Mutating a minibinder against a Lachnellula RNase III domain-containing protein

The target is an RNase III domain-containing protein from Lachnellula, possibly a single domain of it: MMVKSKAVVVPEVEKIMNYRCKNPELCWEALQGKQPGKYPEGNKRLAMLGDKTMAHAQLKKWYVSGLNTEAGSQIVSSLGANWHLTMRGKQLGLDRLINPGPAQKGLVSDFLVADTMEALVGAVEMDGATKEELEEVMERLGVL

The starting binder is: HHNRHFTREQYERMKEIIKRILELVKRLYEEYDPEILQRILRLRVELAAIDPIAMKVLNQALNNGETEGKDNDDVAEAVLAEAQAQ

Predicted structure:
């Protein structure tokens, strides 16, 4: 039932990522579960973007390694796997910072934790982070 | 025709790989370490090179929490039995 404010939550997430958002509304959006009003799908649009941002960075690293395409596919699927994203997101404390929305009755599901990991990457990219900043965030989140 | 066959050598190799992945995942849960993550990735690549279906089944078990609190040997056998059935 307790919803933490943007002014409390965004700085905590920025500390986790070691990245300061120029537009803190993007970081706030990344922490939202489905809810009426401004975020009807919660963070899903940012998560959709972030999934591709992650895969792109992961594949560039894989390309340099010289490994075959099956290995590349496995690396991408492994780093984007729900169990991995959920585990890492909980270790980072994201489950305590997420607004799950009213339909969840205060419960932060594992899928929402995993989506939030991707949405934070998407938010950082939309915020205009440099390639190096984005890669450092992804490394800190354990997805690169 | 319903079950795929692994050679004994393939089965034992995949079982060992799965057990190592499960051990490292438990360590990663206790404390994040990027070196442990890289070891897991290499083992997952190796497992998929033998049988991508076994890797898919292992991912499903991890995602569903079916590995928690269980003996890694038993989990590996269950994963391989399911992979053979597909």

All the structures here, and all the effects on binding, are computed predictions rather than measurements.

True or false: with Ala48→Arg, the binder no longer binds as well as the starting design? Prediction: true, it binds less well. On the binder's second helix, Ala48 rests against target Gln74. Arginine keeps that contact and adds a salt bridge to target Glu70, so the contacts do not explain the loss. Alanine stays.

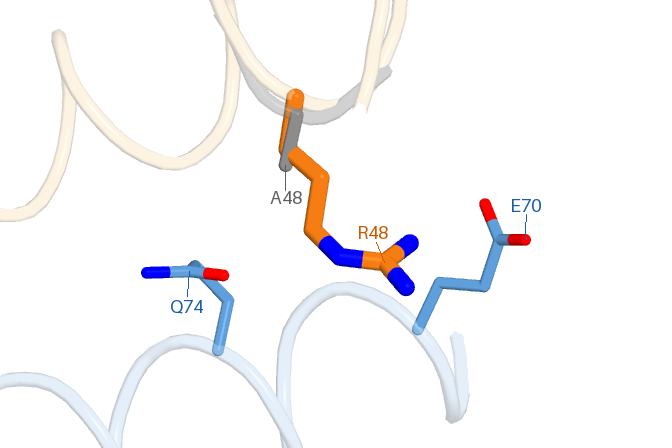
Ala48→Arg beside target Glu70 and Gln74, with the old side chain gray, the new one orange and target residues blue. Only one of the repeated predictions is pictured each time, with dashes for its possible hydrogen bonds; the discussion ignores those that don't recur across predictions.

Leu28→Tyr with Asn63→Met: good idea or bad idea for binding? Prediction: bad idea; binding drops. In the first helix, tyrosine keeps leucine's contacts with target Met87 and Gln91 and adds a hydrogen bond to target His84. In the third, methionine lies against target Asn82 and Trp83 but loses asparagine's hydrogen bond to the Trp83 backbone. That loss may outweigh the gain, though either mutation could be responsible. Neither is kept.

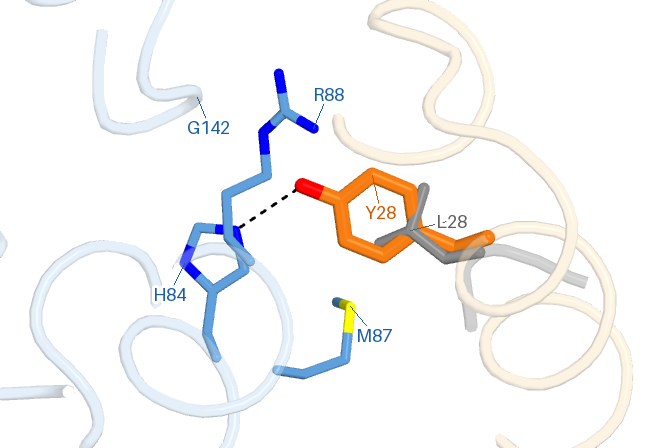
Leu28→Tyr with target His84, Met87, Arg88 and Gly142.

Would Tyr29→Met with Asn59→Gln hurt the binder's grip? Prediction: no, it would improve it. In the first helix, methionine retains tyrosine's contact with target Met87 and the backbone hydrogen bond to target Gln91, though here it loses the packing against target Trp83. In the third, asparagine only grazes Trp83, while the longer glutamine also brushes target Ser77, Ser78 and Ala81. Flexibility or reach may help, but the two effects cannot be separated. Both mutations carry forward.

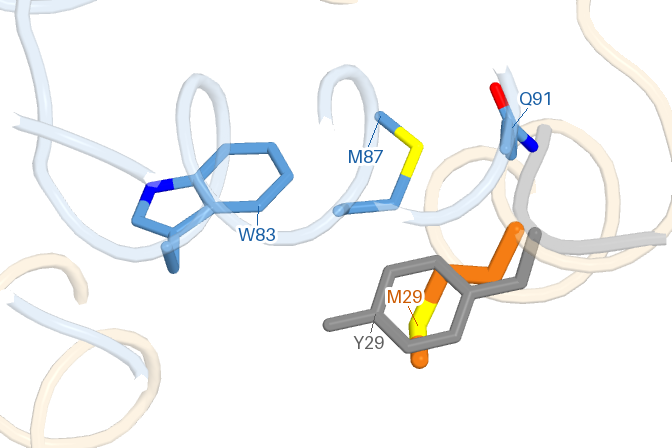
Tyr29→Met with target Trp83, Met87 and Gln91.

Does Tyr32→Thr make the association less stable? Prediction: yes, far less stable than in the best design so far. From the loop after the first helix, binder Tyr32 leans on target Arg88 and Gly142. With threonine, no reliable bound arrangement emerges, perhaps because a short, branched side chain cannot replace the ring's broad surface. Tyrosine stays.

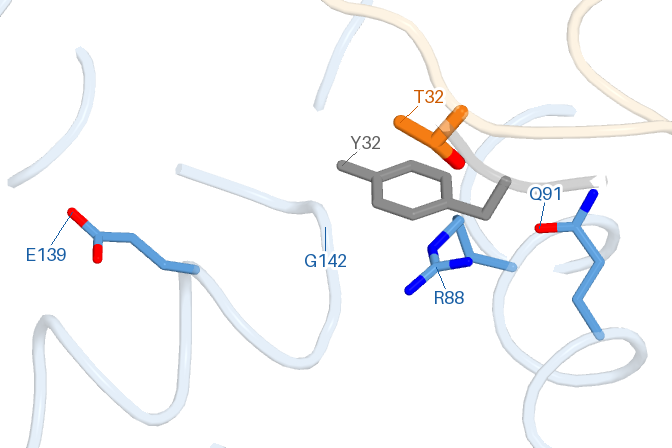
Tyr32→Thr with target Arg88, Gln91, Glu139 and Gly142.

How would you rate Leu62→Met for affinity: positive, negative or null? Prediction: null, most likely. Both side chains pack against target Trp83 from the third helix, suggesting that either hydrophobic group can cover this part of the ring. Leucine is retained.

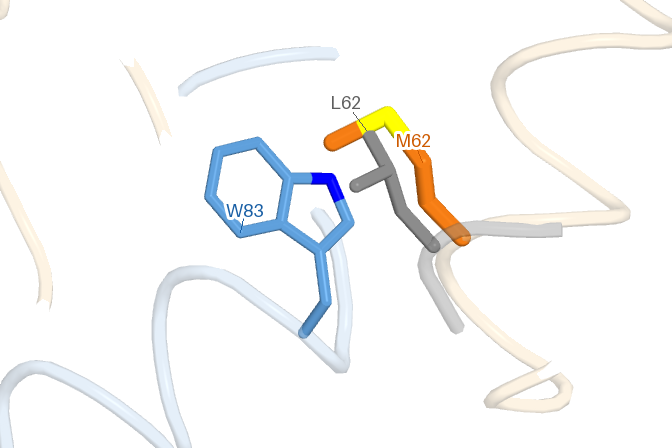
Leu62→Met with target Trp83.

True or false: Tyr32→Leu with Leu37→Lys weakens binding? Prediction: true, and greatly. The variant cannot be placed on the target with confidence. It removes the loop's aromatic ring and puts a charge where binder Leu37, in the second helix, meets target Leu79 and His84. Either change could be costly, and both are discarded.

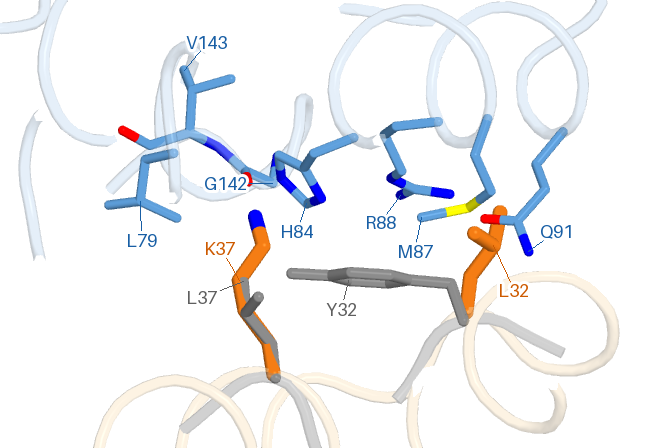
Tyr32→Leu and Leu37→Lys, laid onto the earlier pose, with target Leu79, His84, Arg88 and Gly142.

Tyr32→Gln with Arg44→Tyr: good idea or bad? Prediction: bad idea; binding falls sharply. Binder Arg44, in the second helix, packs against and hydrogen-bonds to target Ser78, but the variant's placement is too uncertain to say what replaces this. Losing binder Tyr32 may be enough to explain the fall, although the new ring at position 44 could contribute. Neither mutation is kept.

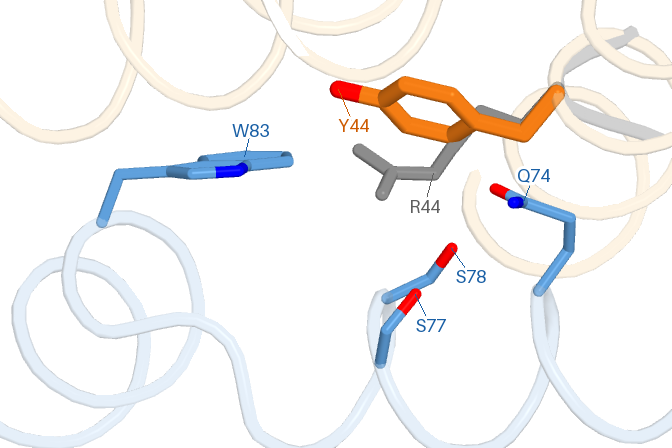
Arg44→Tyr, laid onto the earlier pose, with target Gln74, Ser77, Ser78 and Trp83.

Would Val45→Phe with Ala48→Phe hurt the binder's grip? Prediction: yes, it would weaken binding. These second-helix positions touch target Ala71 and Gln74, respectively. The phenylalanines keep those partners and both reach target Glu70 as well. Extra contact brings no benefit, possibly because this stretch fits best with small side chains. Valine and alanine remain.

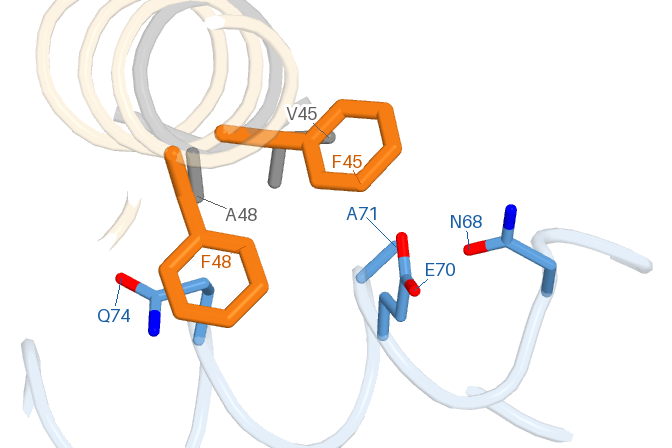
Val45→Phe and Ala48→Phe with target Asn68, Glu70, Ala71 and Gln74.

Does Leu37→Gln make the association less stable? Prediction: no, it becomes more stable. Glutamine preserves leucine's packing against target Leu79 and His84 and adds a hydrogen bond to His84, so an amide seems well suited to this partly polar patch. Elsewhere, binder Arg44 gains a hydrogen bond to target Ser77, and binder Gln59 gains one to target Trp83. This becomes the best design so far.

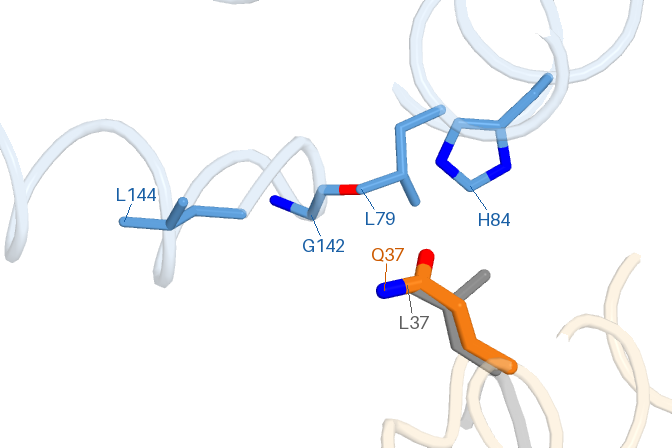
Leu37→Gln with target Leu79, His84, Gly142 and Leu144.

Is Glu30→Leu with Tyr32→His positive, negative or null for affinity? Prediction: negative, most likely. Position 30, in the first helix, only skims target Gln91 either way, and histidine keeps tyrosine's contact with target Arg88. However, binder Met29 loses the packing against target Trp83 that it has in the best design so far, and binder Arg44 loses its bond to target Ser77. The smaller ring may seat the binder differently, though its effect is not isolated. Both mutations are dropped.

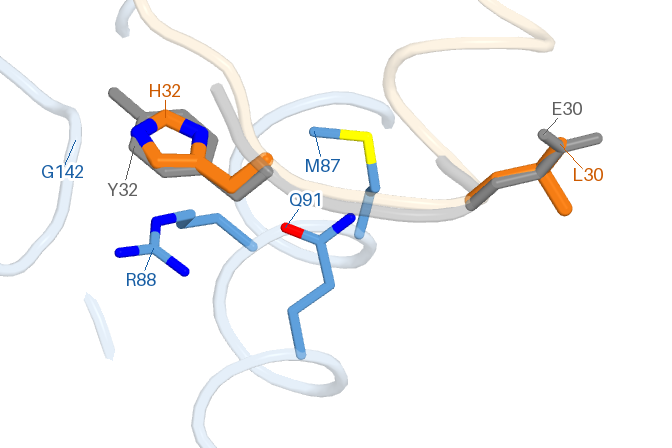
Tyr32→His and Glu30→Leu with target Met87, Arg88, Gln91 and Gly142.

True or false: with Ala48→Pro, the binder binds less well than the best design so far? Prediction: true. Alanine now touches target Glu70 and Gln74, whereas proline meets only Gln74. Hydrogen bonds also vanish from binder Gln59 to target Ser77 and Trp83, and from binder Asn63 to target Asn82. Proline lacks the backbone hydrogen that a helix relies on, so distortion may spread to the neighboring helix. Alanine stays.

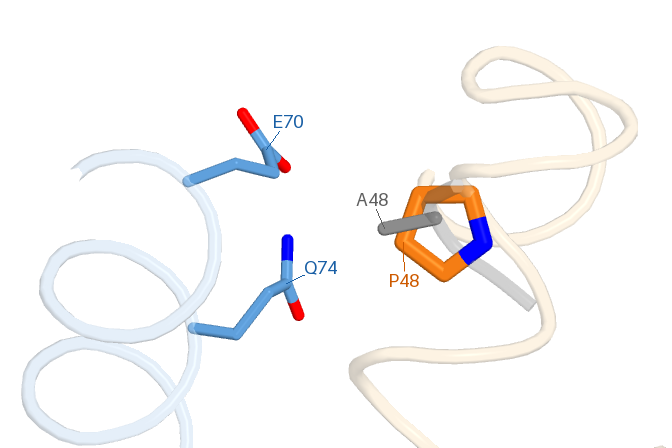
Ala48→Pro with target Glu70 and Gln74.

Tyr32→Ala: good idea or bad idea? Prediction: bad idea; binding drops steeply. Tyrosine lies against target Arg88, but alanine hardly reaches it or nearby Gln91. Binder Met29 also loses its packing against target Trp83, as does binder Gln37 against target Leu79. The ring therefore appears to steady the interface beyond its own loop, and it is retained.

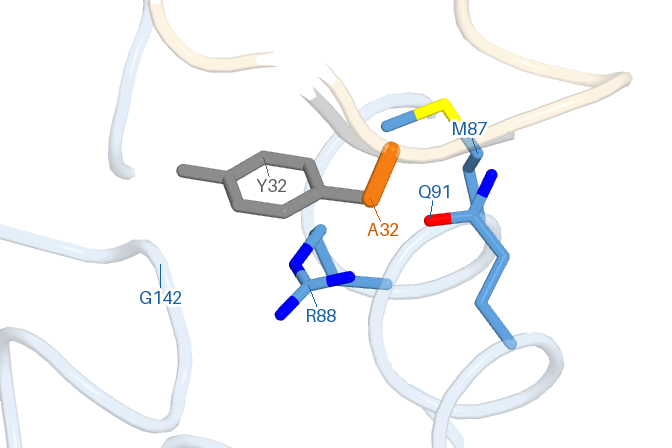
Tyr32→Ala with target Met87, Arg88, Gln91 and Gly142.

Would Glu31→Phe hurt the binder's grip? Prediction: no, binding should hold steady. Either residue at this loop position makes only glancing contact with target Gln91, which probably explains why trading a charge for a ring matters so little. Glutamate stays.

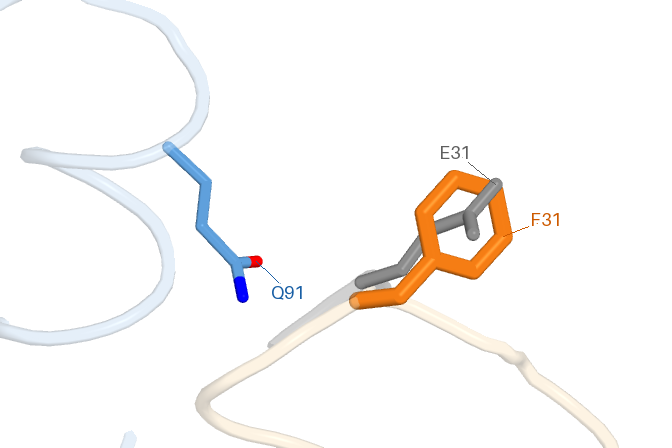
Glu31→Phe with target Gln91.

Does Gln59→Met make the association less stable? Prediction: yes, it does. Glutamine hydrogen-bonds to target Trp83 and the backbone of target Ser77, while methionine merely rests against Ser77. Binder Met29's packing against Trp83 and binder Arg44's bond to Ser77 disappear too. Similar length is apparently no substitute for the amide, so glutamine remains.

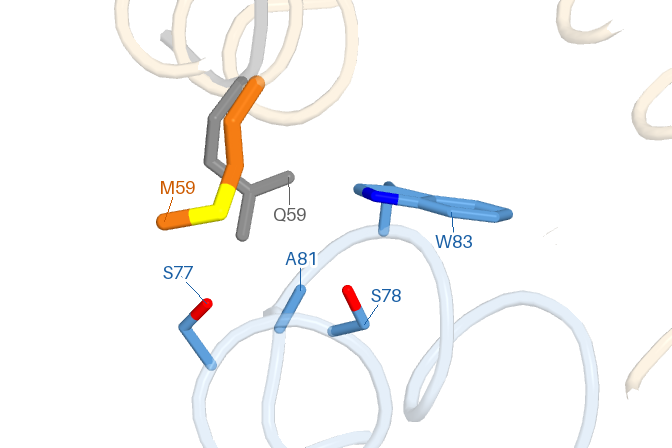
Gln59→Met with target Ser77, Ser78, Ala81 and Trp83.

How would you rate Leu28→Arg with Leu62→Asn: positive, negative or null? Prediction: strongly negative, most likely. These leucines cover target Met87 and Trp83, respectively, and the variant has no dependable bound structure. Charged and polar groups probably suit that hydrophobic surface poorly, but the blame cannot be assigned to either alone. Both leucines stay.

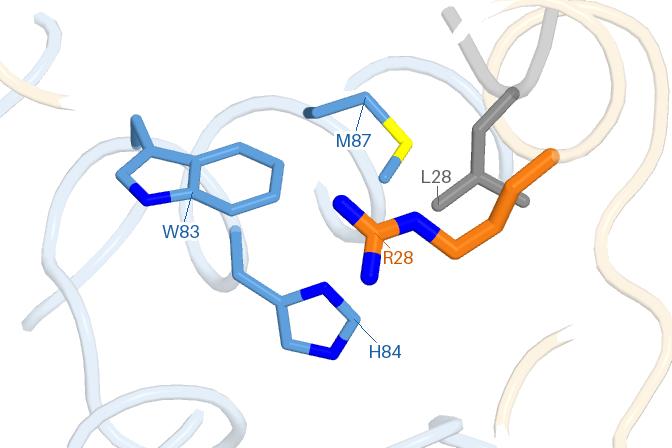
Leu28→Arg with target Trp83, His84 and Met87.

True or false: with Arg44→Asp, the binder no longer binds as well as the best design so far? Prediction: false; it binds far better. Arginine hydrogen-bonds to target Gln74 and Ser77 and lies against Ser78; aspartate instead hydrogen-bonds to Ser78. Binder Gln59 trades its bonds to target Trp83 and the Ser77 backbone for one to the Ser77 side chain and packing against target Ala81. Binder Asn63 also settles against target Asn82. A short carboxylate is a good partner for a serine hydroxyl and may let its neighbors fit better. The mutation is kept.

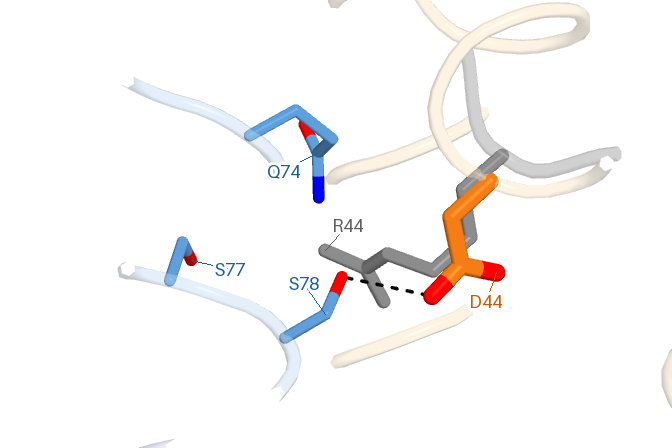
Arg44→Asp with target Gln74, Ser77 and Ser78.

The best design overall carries Tyr29→Met, Leu37→Gln, Arg44→Asp and Asn59→Gln. Its interface is modelled with confidence, and it is predicted to bind far better than the starting design.

Its sequence is: HHNRHFTREQYERMKEIIKRILELVKRLMEEYDPEIQQRILRLDVELAAIDPIAMKVLQQALNNGETEGKDNDDVAEAVLAEAQAQ

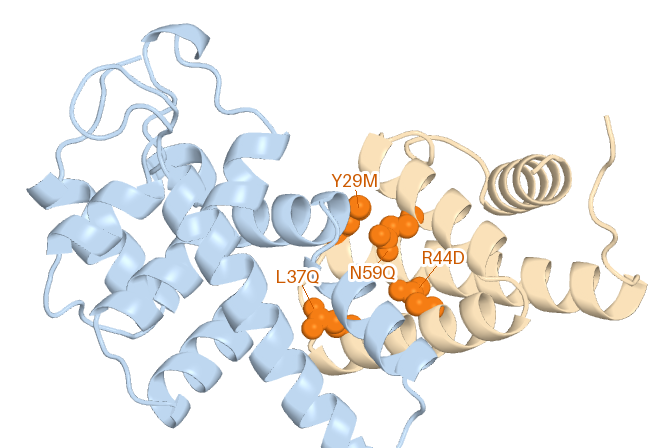
The final complex, with the target pale blue, the binder pale orange and the mutated side chains as orange spheres.

What, then, does this target want from a binder? The predictions favor hydrophobic side chains at binder positions 25, 28, 29 and 62 over target Trp83 and Met87, leucine at 41 against target Leu79, and tyrosine at 32 against target Arg88 and Gly142. Around these, they favor hydrogen-bonding partners: binder Gln37 for target His84, binder Asp44 for target Ser78, binder Gln59 for target Ser77 and, less certainly, binder Asn63 for the target backbone at Asn82 and Trp83.

They also favor keeping binder positions 45 and 48 small near target Ala71 and Gln74. The changes they count against are replacing binder Tyr32, making binder Leu28 and Leu62 polar together, removing the amide at 59, and putting bulk or proline at 48.